Designing a minibinder against a Bacillaceae SH3 domain-containing protein

The target is an SH3 domain-containing protein from Bacillaceae, possibly just one domain of it.

Target sequence: MIQDKQCNMFKVMKQHKSSYPNPIQLSKNQAVIAGEKYSGNESWERWVYCFTLDKKLEGWVPEQIIKKVGKEALIIEDYIAKELNVEVGERIIKRKELNGWLWVKNVETEEEGWVPQENVKPIAVEE

The starting binder is a helical protein of 65 residues: SEEEVREFEARMAGKLSRLPPPARRLFVAILRAAKDNEAAYRRVEGMSVDELRAFLERVAREEQQ

Computed backbone of the complex, before any changes:
């Protein structure tokens, strides 16, 4: 248990605040309306602006989890665009990483969400 | 200051949500670098989403050179 924290523990070095009060949330095999994809910059091209079919939610979705099947775009794994509000000095545990963002769990609050990789730095457990 | 950047970011939230995440991250980095430049903040605040996207695309290309 303690050894796992050493591998995935991070400290917040720059504040992050979510831009999404109602983040898009998608389930595996859900169909979406896949919208605009930016061209000309490789990192920007890794994101597709999507809408749920009922149009209740919209947001940026990693291209890696979108599969085109004929005219349809299907989601290949569960995803939520929820970002975590974090303050300098908070400790977080990395769960996964995608397109320059880390899905993390805040050690104190147990809340989960995406934070930019550049806003955090890995730390050793013996701190 | 980080608080001033955060407050400006909140005012811009509707425009920022339509930028791809890496573009939004670049925008925040630019604001932090220019935190005492009120004229730069006013100019950016006056941009449409399309103007802001084009501006950030130019900055991103220049940083690659």
């Amino acid at each position: 248990m303690i050894q796992d924290k050493q591998c995935n523990m991070f400290k917040v070095m720059k504040q992050h605040k979510s831009s999404y009060p109602n983040p898009i949330q998608l389930s595996k095999n859900q169909a979406v309306i896949a919208g605009e994809k930016y061209s000309g910059n490789e990192s920007w091209e890794r994101w597709v602006y999507c809408f749920t079919l009922d149009k209740k939610l919209e947001g940026w979705v990693p291209e890696q989890i979108i599969k085109k099947v004929g005219k349809e775009a299907l989601i290949i794994e569960d995803y939520i665009a929820k970002e975590l509000n974090v303050e300098v000095g908070e400790r977080i545990i990395k769960r996964k990483e995608l397109n320059g963002w880390l899905w993390v769990k805040n050690v104190e609050t147990e809340e989960e969400g995406w934070v930019p990789q550049e806003n955090v730095k890995p730390i050793a457990v013996e701190e | 200051s980080e608080e001033e950047v955060r407050e400006f970011e909140a005012r811009m939230a509707g425009k920022l949500s339509r930028l791809p995440p890496p573009a939004r991250r670049l925008f925040v980095a630019i604001l932090r670098a220019a935190k005492d430049n009120e004229a730069a903040y006013r100019r950016v605040e006056g941009m449409s989403v399309d103007e802001l996207r084009a501006f950030l695309e130019r900055v991103a290309r220049e940083e690659q050179q």

The site includes the target's aromatic Tyr38, Trp44, Trp47, Trp60 and Trp101, its acidic Glu36, Glu83 and Glu118, and a loop running from Lys14 to Tyr20. All structures and binding effects here are predicted by computer, not measured. Each design is compared with the working design, the best so far, and its edits carry forward only if it ranks higher.

What happens with p.Glu57Asn, in the binder's fourth helix? Computed binding is about the same, so the starting sequence remains the working design. Acid and amide both rest against the target's Trp44. A salt bridge appears between binder Arg18 and target Glu36, without evident benefit.

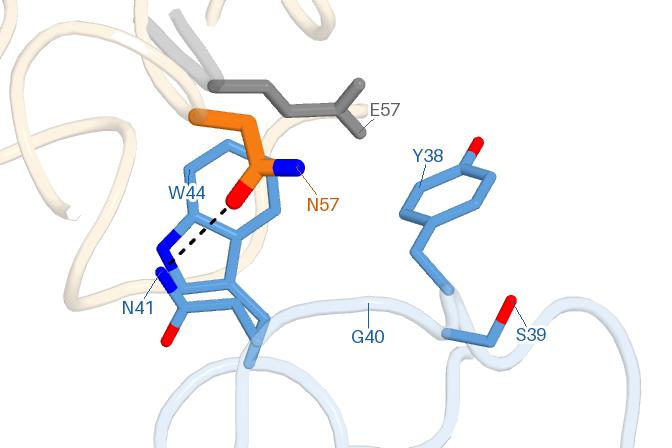
The p.Glu57Asn edit near target Tyr38 and Trp44, with the old side chain gray, the new one orange and target residues blue. Each close-up shows one of several predicted models, with close polar atoms joined by dashes; only those that persist from model to model count as bonds in the text.

How about p.Ala29Asn, in the second helix? It is a better predicted binder and becomes the working design. Alanine makes no steady contact, whereas the asparagine amide hydrogen-bonds to target Glu118. Binder Arg18 again pairs with target Glu36, but that brought no gain before, so the hydrogen bond is the likelier cause.

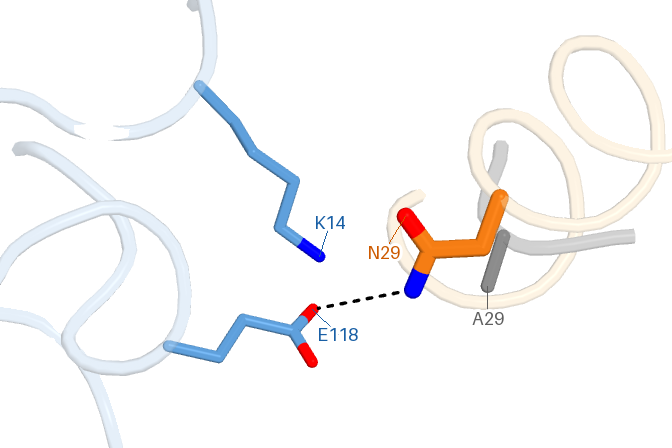
The p.Ala29Asn edit with target Lys14 and Glu118.

What does p.Ser17Val + p.Pro21Trp + p.Leu56Val do? Predicted affinity falls sharply, and no reliable binding arrangement emerges. In the working design, Ser17 meets target Tyr20 and Trp60, Leu56 meets target Trp44, and Pro21 nestles among target Trp47, Trp60 and Trp101. A bulky indole may not fit there, though no edit is isolated.

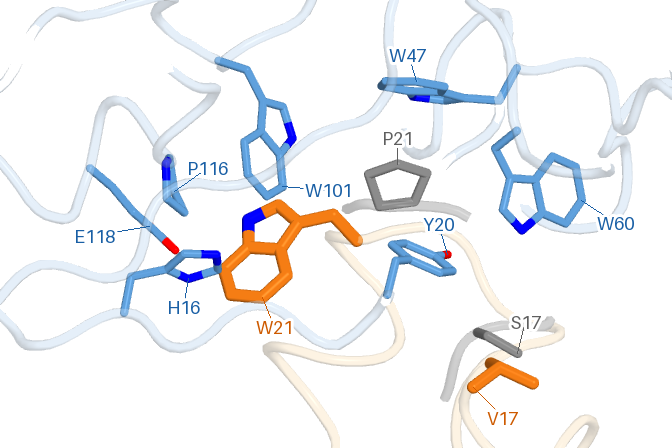
The p.Pro21Trp and p.Ser17Val edits with target Tyr20, Trp47, Trp60 and Trp101.

And p.Pro20Ile + p.Arg25Tyr + p.Leu56Ile? This design ranks lower, with its placement uncertain. It gives up a proline lying against target Tyr38, Trp44 and Trp60, removes the charge that pairs with target Glu118, and reshapes a contact with target Trp44. Any of these could matter.

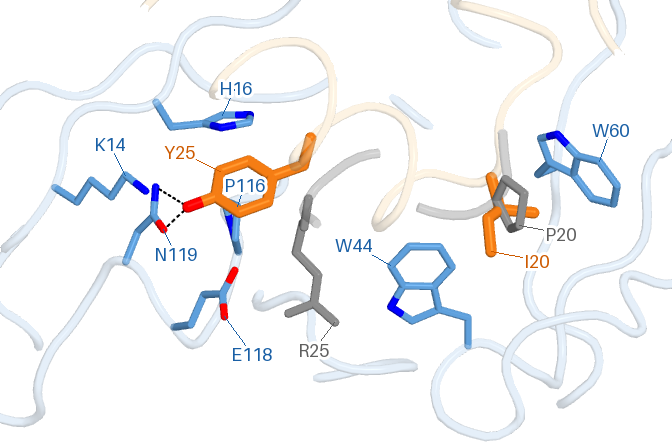
The p.Arg25Tyr and p.Pro20Ile edits with target Trp44, Trp60 and Glu118.

How does p.Arg24Ile fare, in the second helix? Computed binding goes down, and the binder cannot be placed with confidence. The arginine hydrogen-bonds to target Ser19 and Tyr20 and forms a salt bridge with target Glu83. Isoleucine's hydrocarbon side chain can do neither, which probably explains the loss.

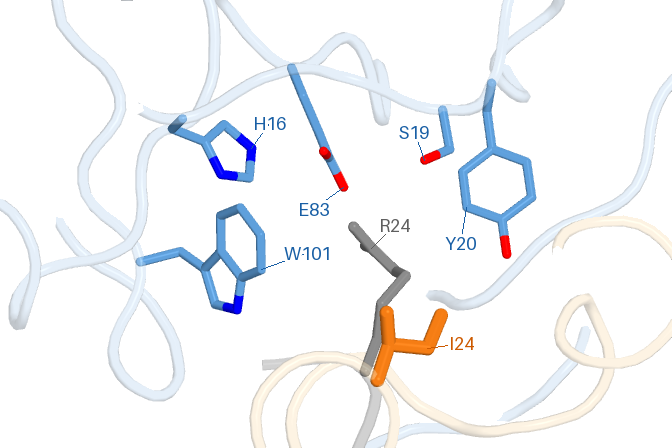
The p.Arg24Ile edit with target Ser19, Tyr20 and Glu83.

What about p.Leu19Phe, in the loop after the first helix? The edit is computed to be unfavorable. Both residues hydrogen-bond to target Trp60 through the backbone, so the ring adds no contact of its own. Binder Pro22 loses target Ser43 while other contacts form, leaving no clear explanation.

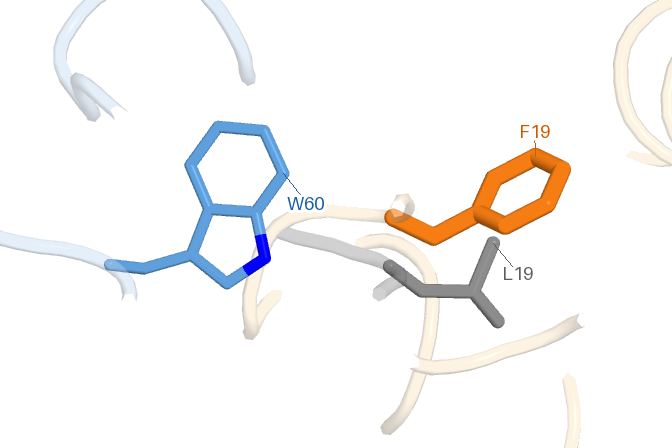
The p.Leu19Phe edit with target Trp60.

What does p.Leu56Ile do alone, in the fourth helix? It gives a poorer predicted binder. Isoleucine still touches target Trp44, but binder Asn29 loses its hydrogen bond to target Glu118. Branching closer to the backbone may subtly alter how the helices sit.

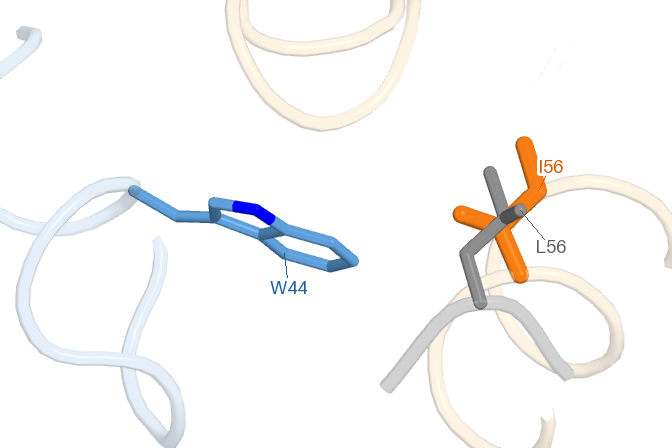
The p.Leu56Ile edit with target Trp44.

Where does p.Ala23Gly + p.Arg32Tyr + p.Leu56Ala land? It ranks lower. Ala56 still reaches target Trp44, but Gly23, lacking alanine's methyl group, only grazes it. Tyr32 merely brushes target Gln15, whose backbone the arginine hydrogen-bonds. Two contacts weaken together, so their shares are unknown.

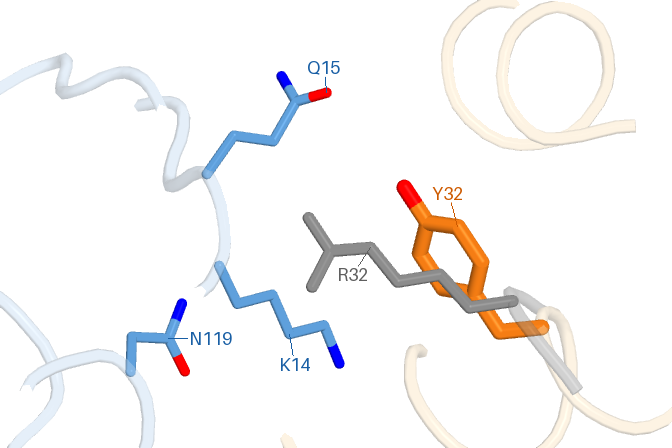
The p.Arg32Tyr edit with target Lys14, Gln15 and Asn119.

What comes of p.Arg6Leu + p.Arg18Glu + p.Pro20Met? Computed binding drops steeply, with no dependable model of the complex. Binder Arg6 has little contact to lose, but Arg18 pairs with target Glu36 and lies against target Tyr49. Reversing that charge may cause repulsion, and flexible methionine may fit the aromatic rings less well than Pro20. These causes cannot be separated.

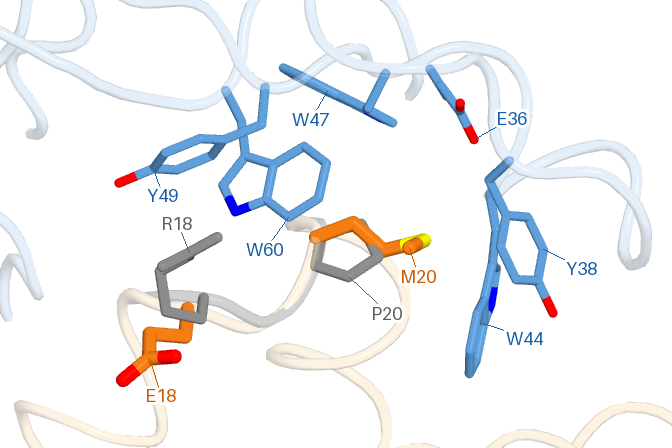
The p.Pro20Met and p.Arg18Glu edits with target Glu36, Tyr38, Tyr49 and Trp60.

How does p.Pro21Leu + p.Arg24Lys + p.Glu57Asp compare? It is a much poorer predicted binder, and its position on the target is unresolved. Lysine and aspartate preserve charge but change reach, toward target Glu83 and Trp44 respectively. Leucine removes the proline ring from among the target's tryptophans. The loss belongs to the combination.

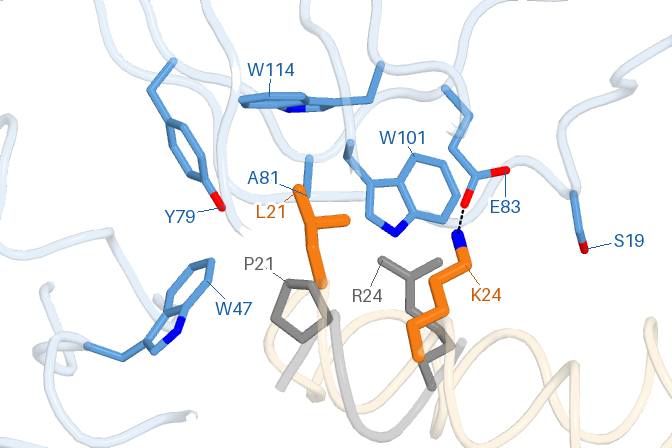
The p.Arg24Lys and p.Pro21Leu edits with target Ser19, Trp47, Glu83 and Trp101.

What about p.Pro22Glu, near the start of the second helix? Predicted affinity falls a long way, and no convincing complex forms. The proline lies against target Ser43, Trp44 and Trp47. Glutamate replaces a rigid, nonpolar ring with a flexible, charged chain, probably a poor match for tryptophan faces.

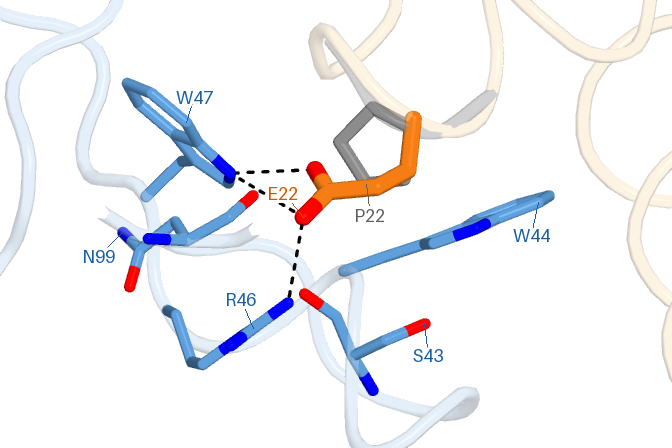
The p.Pro22Glu edit with target Ser43, Trp44 and Trp47.

And p.Arg6Tyr, in the first helix? Computed binding goes up, and this becomes the working design. Arginine hardly reaches target Gln15, whereas tyrosine hydrogen-bonds to its backbone and lies along target Gln15, His16 and Lys17. A neutral ring plausibly suits this lysine-bearing loop better than another positive charge. Binder Glu9 also gains a hydrogen bond to target Ser19.

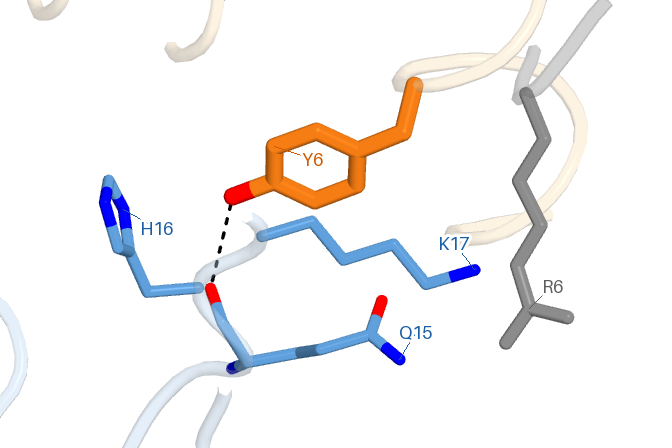
The p.Arg6Tyr edit with target Gln15, His16 and Lys17.

What does p.Arg25His do, in the second helix? The design ranks lower. Histidine keeps target Pro116 and hydrogen-bonds to target Glu118 and Asn119, but loses arginine's salt bridge with Glu118 and its contact with target Trp101. The shorter, mostly neutral side chain apparently cannot supply both reach and charge.

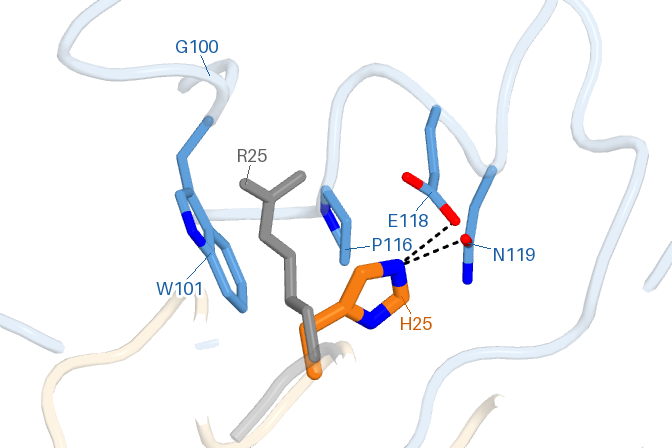
The p.Arg25His edit with target Trp101, Pro116, Glu118 and Asn119.

How does p.Glu57Asn fare in the present working design? This time predicted affinity falls. Asparagine leaves target Trp44 for target Tyr38 and Gly40, hydrogen-bonding to the tyrosine, while binder Arg18 and Leu19 lose their contacts with that same tyrosine. An edit's effect seems to depend on the surrounding sequence.

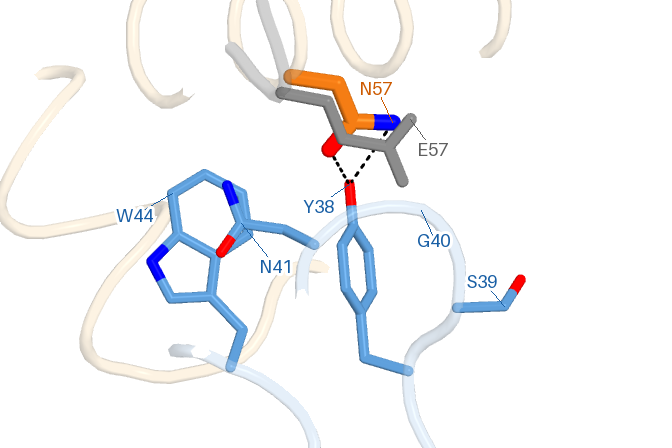
The p.Glu57Asn edit with target Tyr38, Gly40 and Trp44.

What happens with p.Ser17Ala + p.Arg25His + p.Glu57Asn? Computed binding is essentially unchanged, and the working design stays. His25 and Asn57 make the contacts they make singly, and Ala17 keeps serine's backbone hydrogen bond to target Trp60. New links join binder Asn29 to target Lys14 and binder Arg53 to target Glu36. Alanine may offset two individually unfavorable edits, but it is never tested alone.

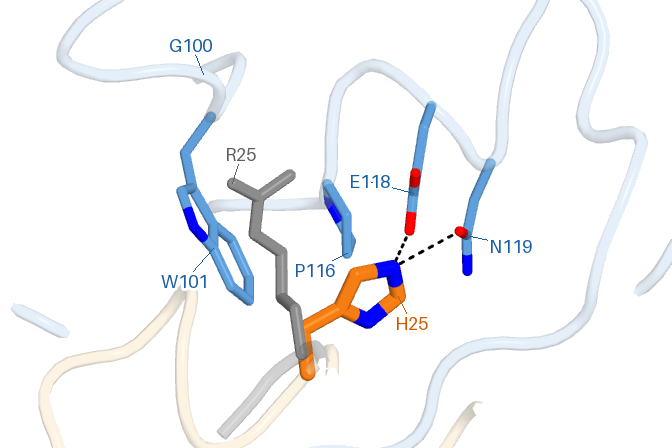
The p.Arg25His edit with target Trp101, Glu118 and Asn119.

What about p.Ser1Gly + p.Ser17Ala + p.Asp36Gly? It ranks higher and becomes the working design. At the binder's tip, Gly1 just grazes target Gln15, where serine has no steady contact, and binder Glu2 gains a backbone hydrogen bond to Gln15. Ala17, at the end of the first helix, retains the bond to target Trp60, while the binder's loop position 36 stays off the interface. A more flexible tip or alanine's helix preference might help, but neither is isolated.

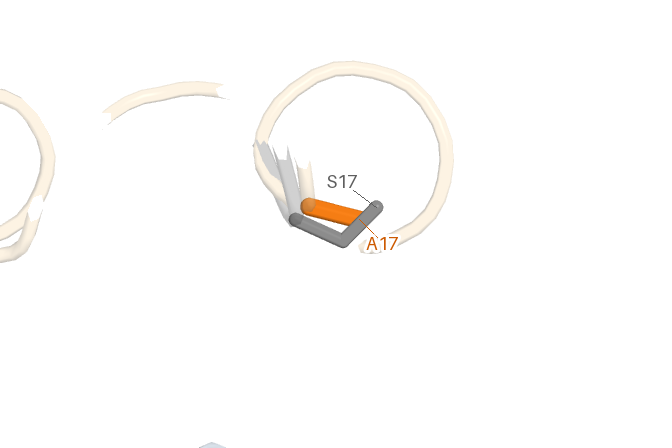
The p.Ser17Ala edit, with no target residue close enough to draw.

How does p.Arg24Tyr do? It is computed to be strongly unfavorable. Tyrosine retains a hydrogen bond to target Ser19 but loses the salt bridge to target Glu83, and binder Glu2 and Tyr6 lose their hydrogen bonds to target Gln15. Together with the isoleucine result, this suggests the position needs its positive charge, though the lysine design leaves open whether charge is enough.

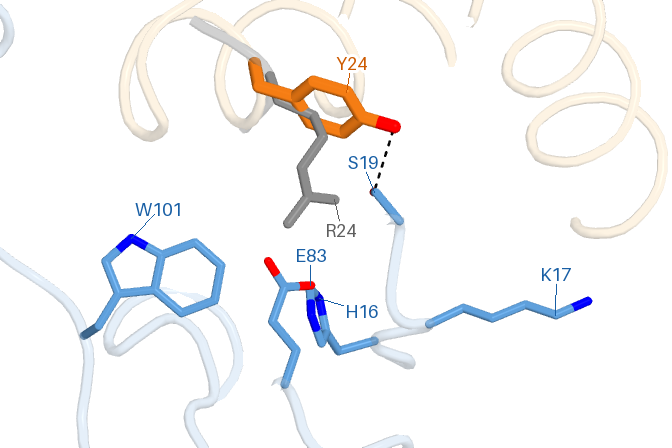
The p.Arg24Tyr edit with target Ser19, Glu83 and Trp101.

And p.Ala23Glu, in the second helix? Computed binding goes down. Alanine sits against target Trp44, but glutamate lies against target Tyr38 instead. The binder shifts, and its Glu2 and Tyr6 no longer hydrogen-bond to target Gln15. The larger, charged side chain probably cannot take alanine's place.

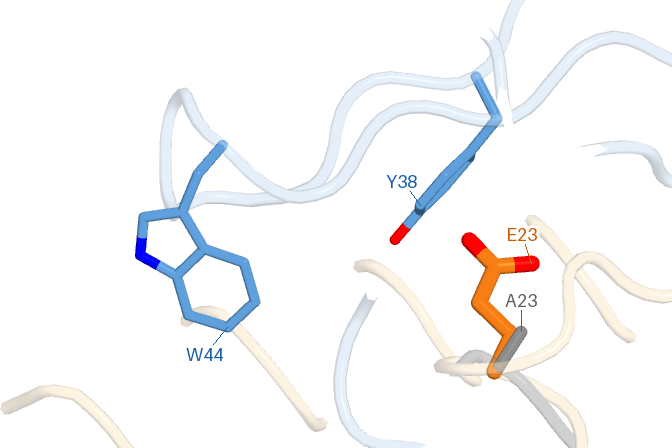
The p.Ala23Glu edit with target Tyr38 and Trp44.

What does p.Pro21Ala do, at the start of the second helix? Predicted affinity falls sharply. Alanine still touches target Trp47 and Trp101 but loses target Trp60, and binder Pro22 parts from target Ser43. Since the designs with leucine or tryptophan here also rank far lower, proline's shape and rigidity seem to matter more than size alone.

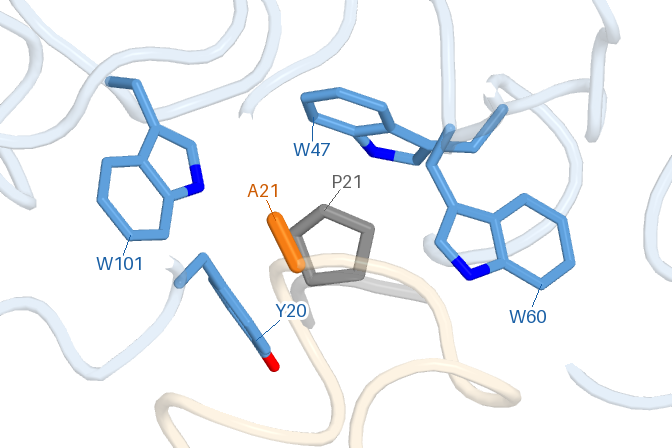
The p.Pro21Ala edit with target Trp47, Trp60 and Trp101.

The best design overall carries p.Ser1Gly + p.Arg6Tyr + p.Ser17Ala + p.Ala29Asn + p.Asp36Gly. It is a far better predicted binder than the start, with a confidently modelled interface.

Final sequence: GEEEVYEFEARMAGKLARLPPPARRLFVNILRAAKGNEAAYRRVEGMSVDELRAFLERVAREEQQ

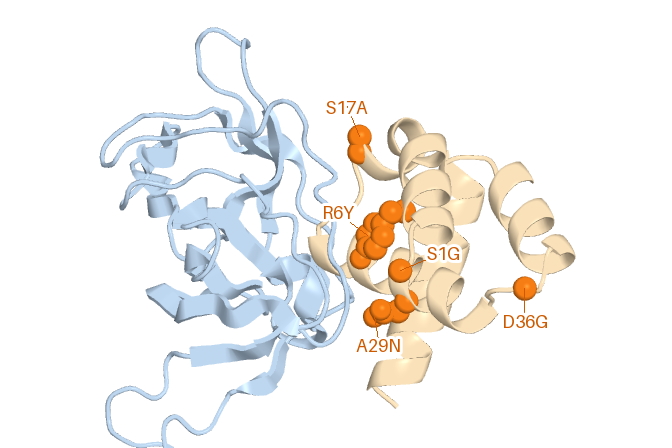
The whole final complex, with the target pale blue, the binder pale orange and side chains that differ from the start as orange spheres.

So what does this target want? The predictions favor binder Pro20, Pro21 and Pro22 against its aromatic cluster, with direct evidence for the last two, and small, nonpolar Ala23 plus Leu56 against its Trp44. They favor binder Arg24 and Arg25 opposite target Glu83 and Glu118, and less certainly Arg18 opposite target Glu36. At the edges, they favor a hydrogen-bond donor, binder Asn29, toward target Glu118 and a neutral aromatic, binder Tyr6, along target Gln15 to Lys17. They disfavor replacing the prolines, putting acids at binder positions 22 or 23, enlarging binder Leu19, and trading the central salt bridges for hydrogen bonds alone.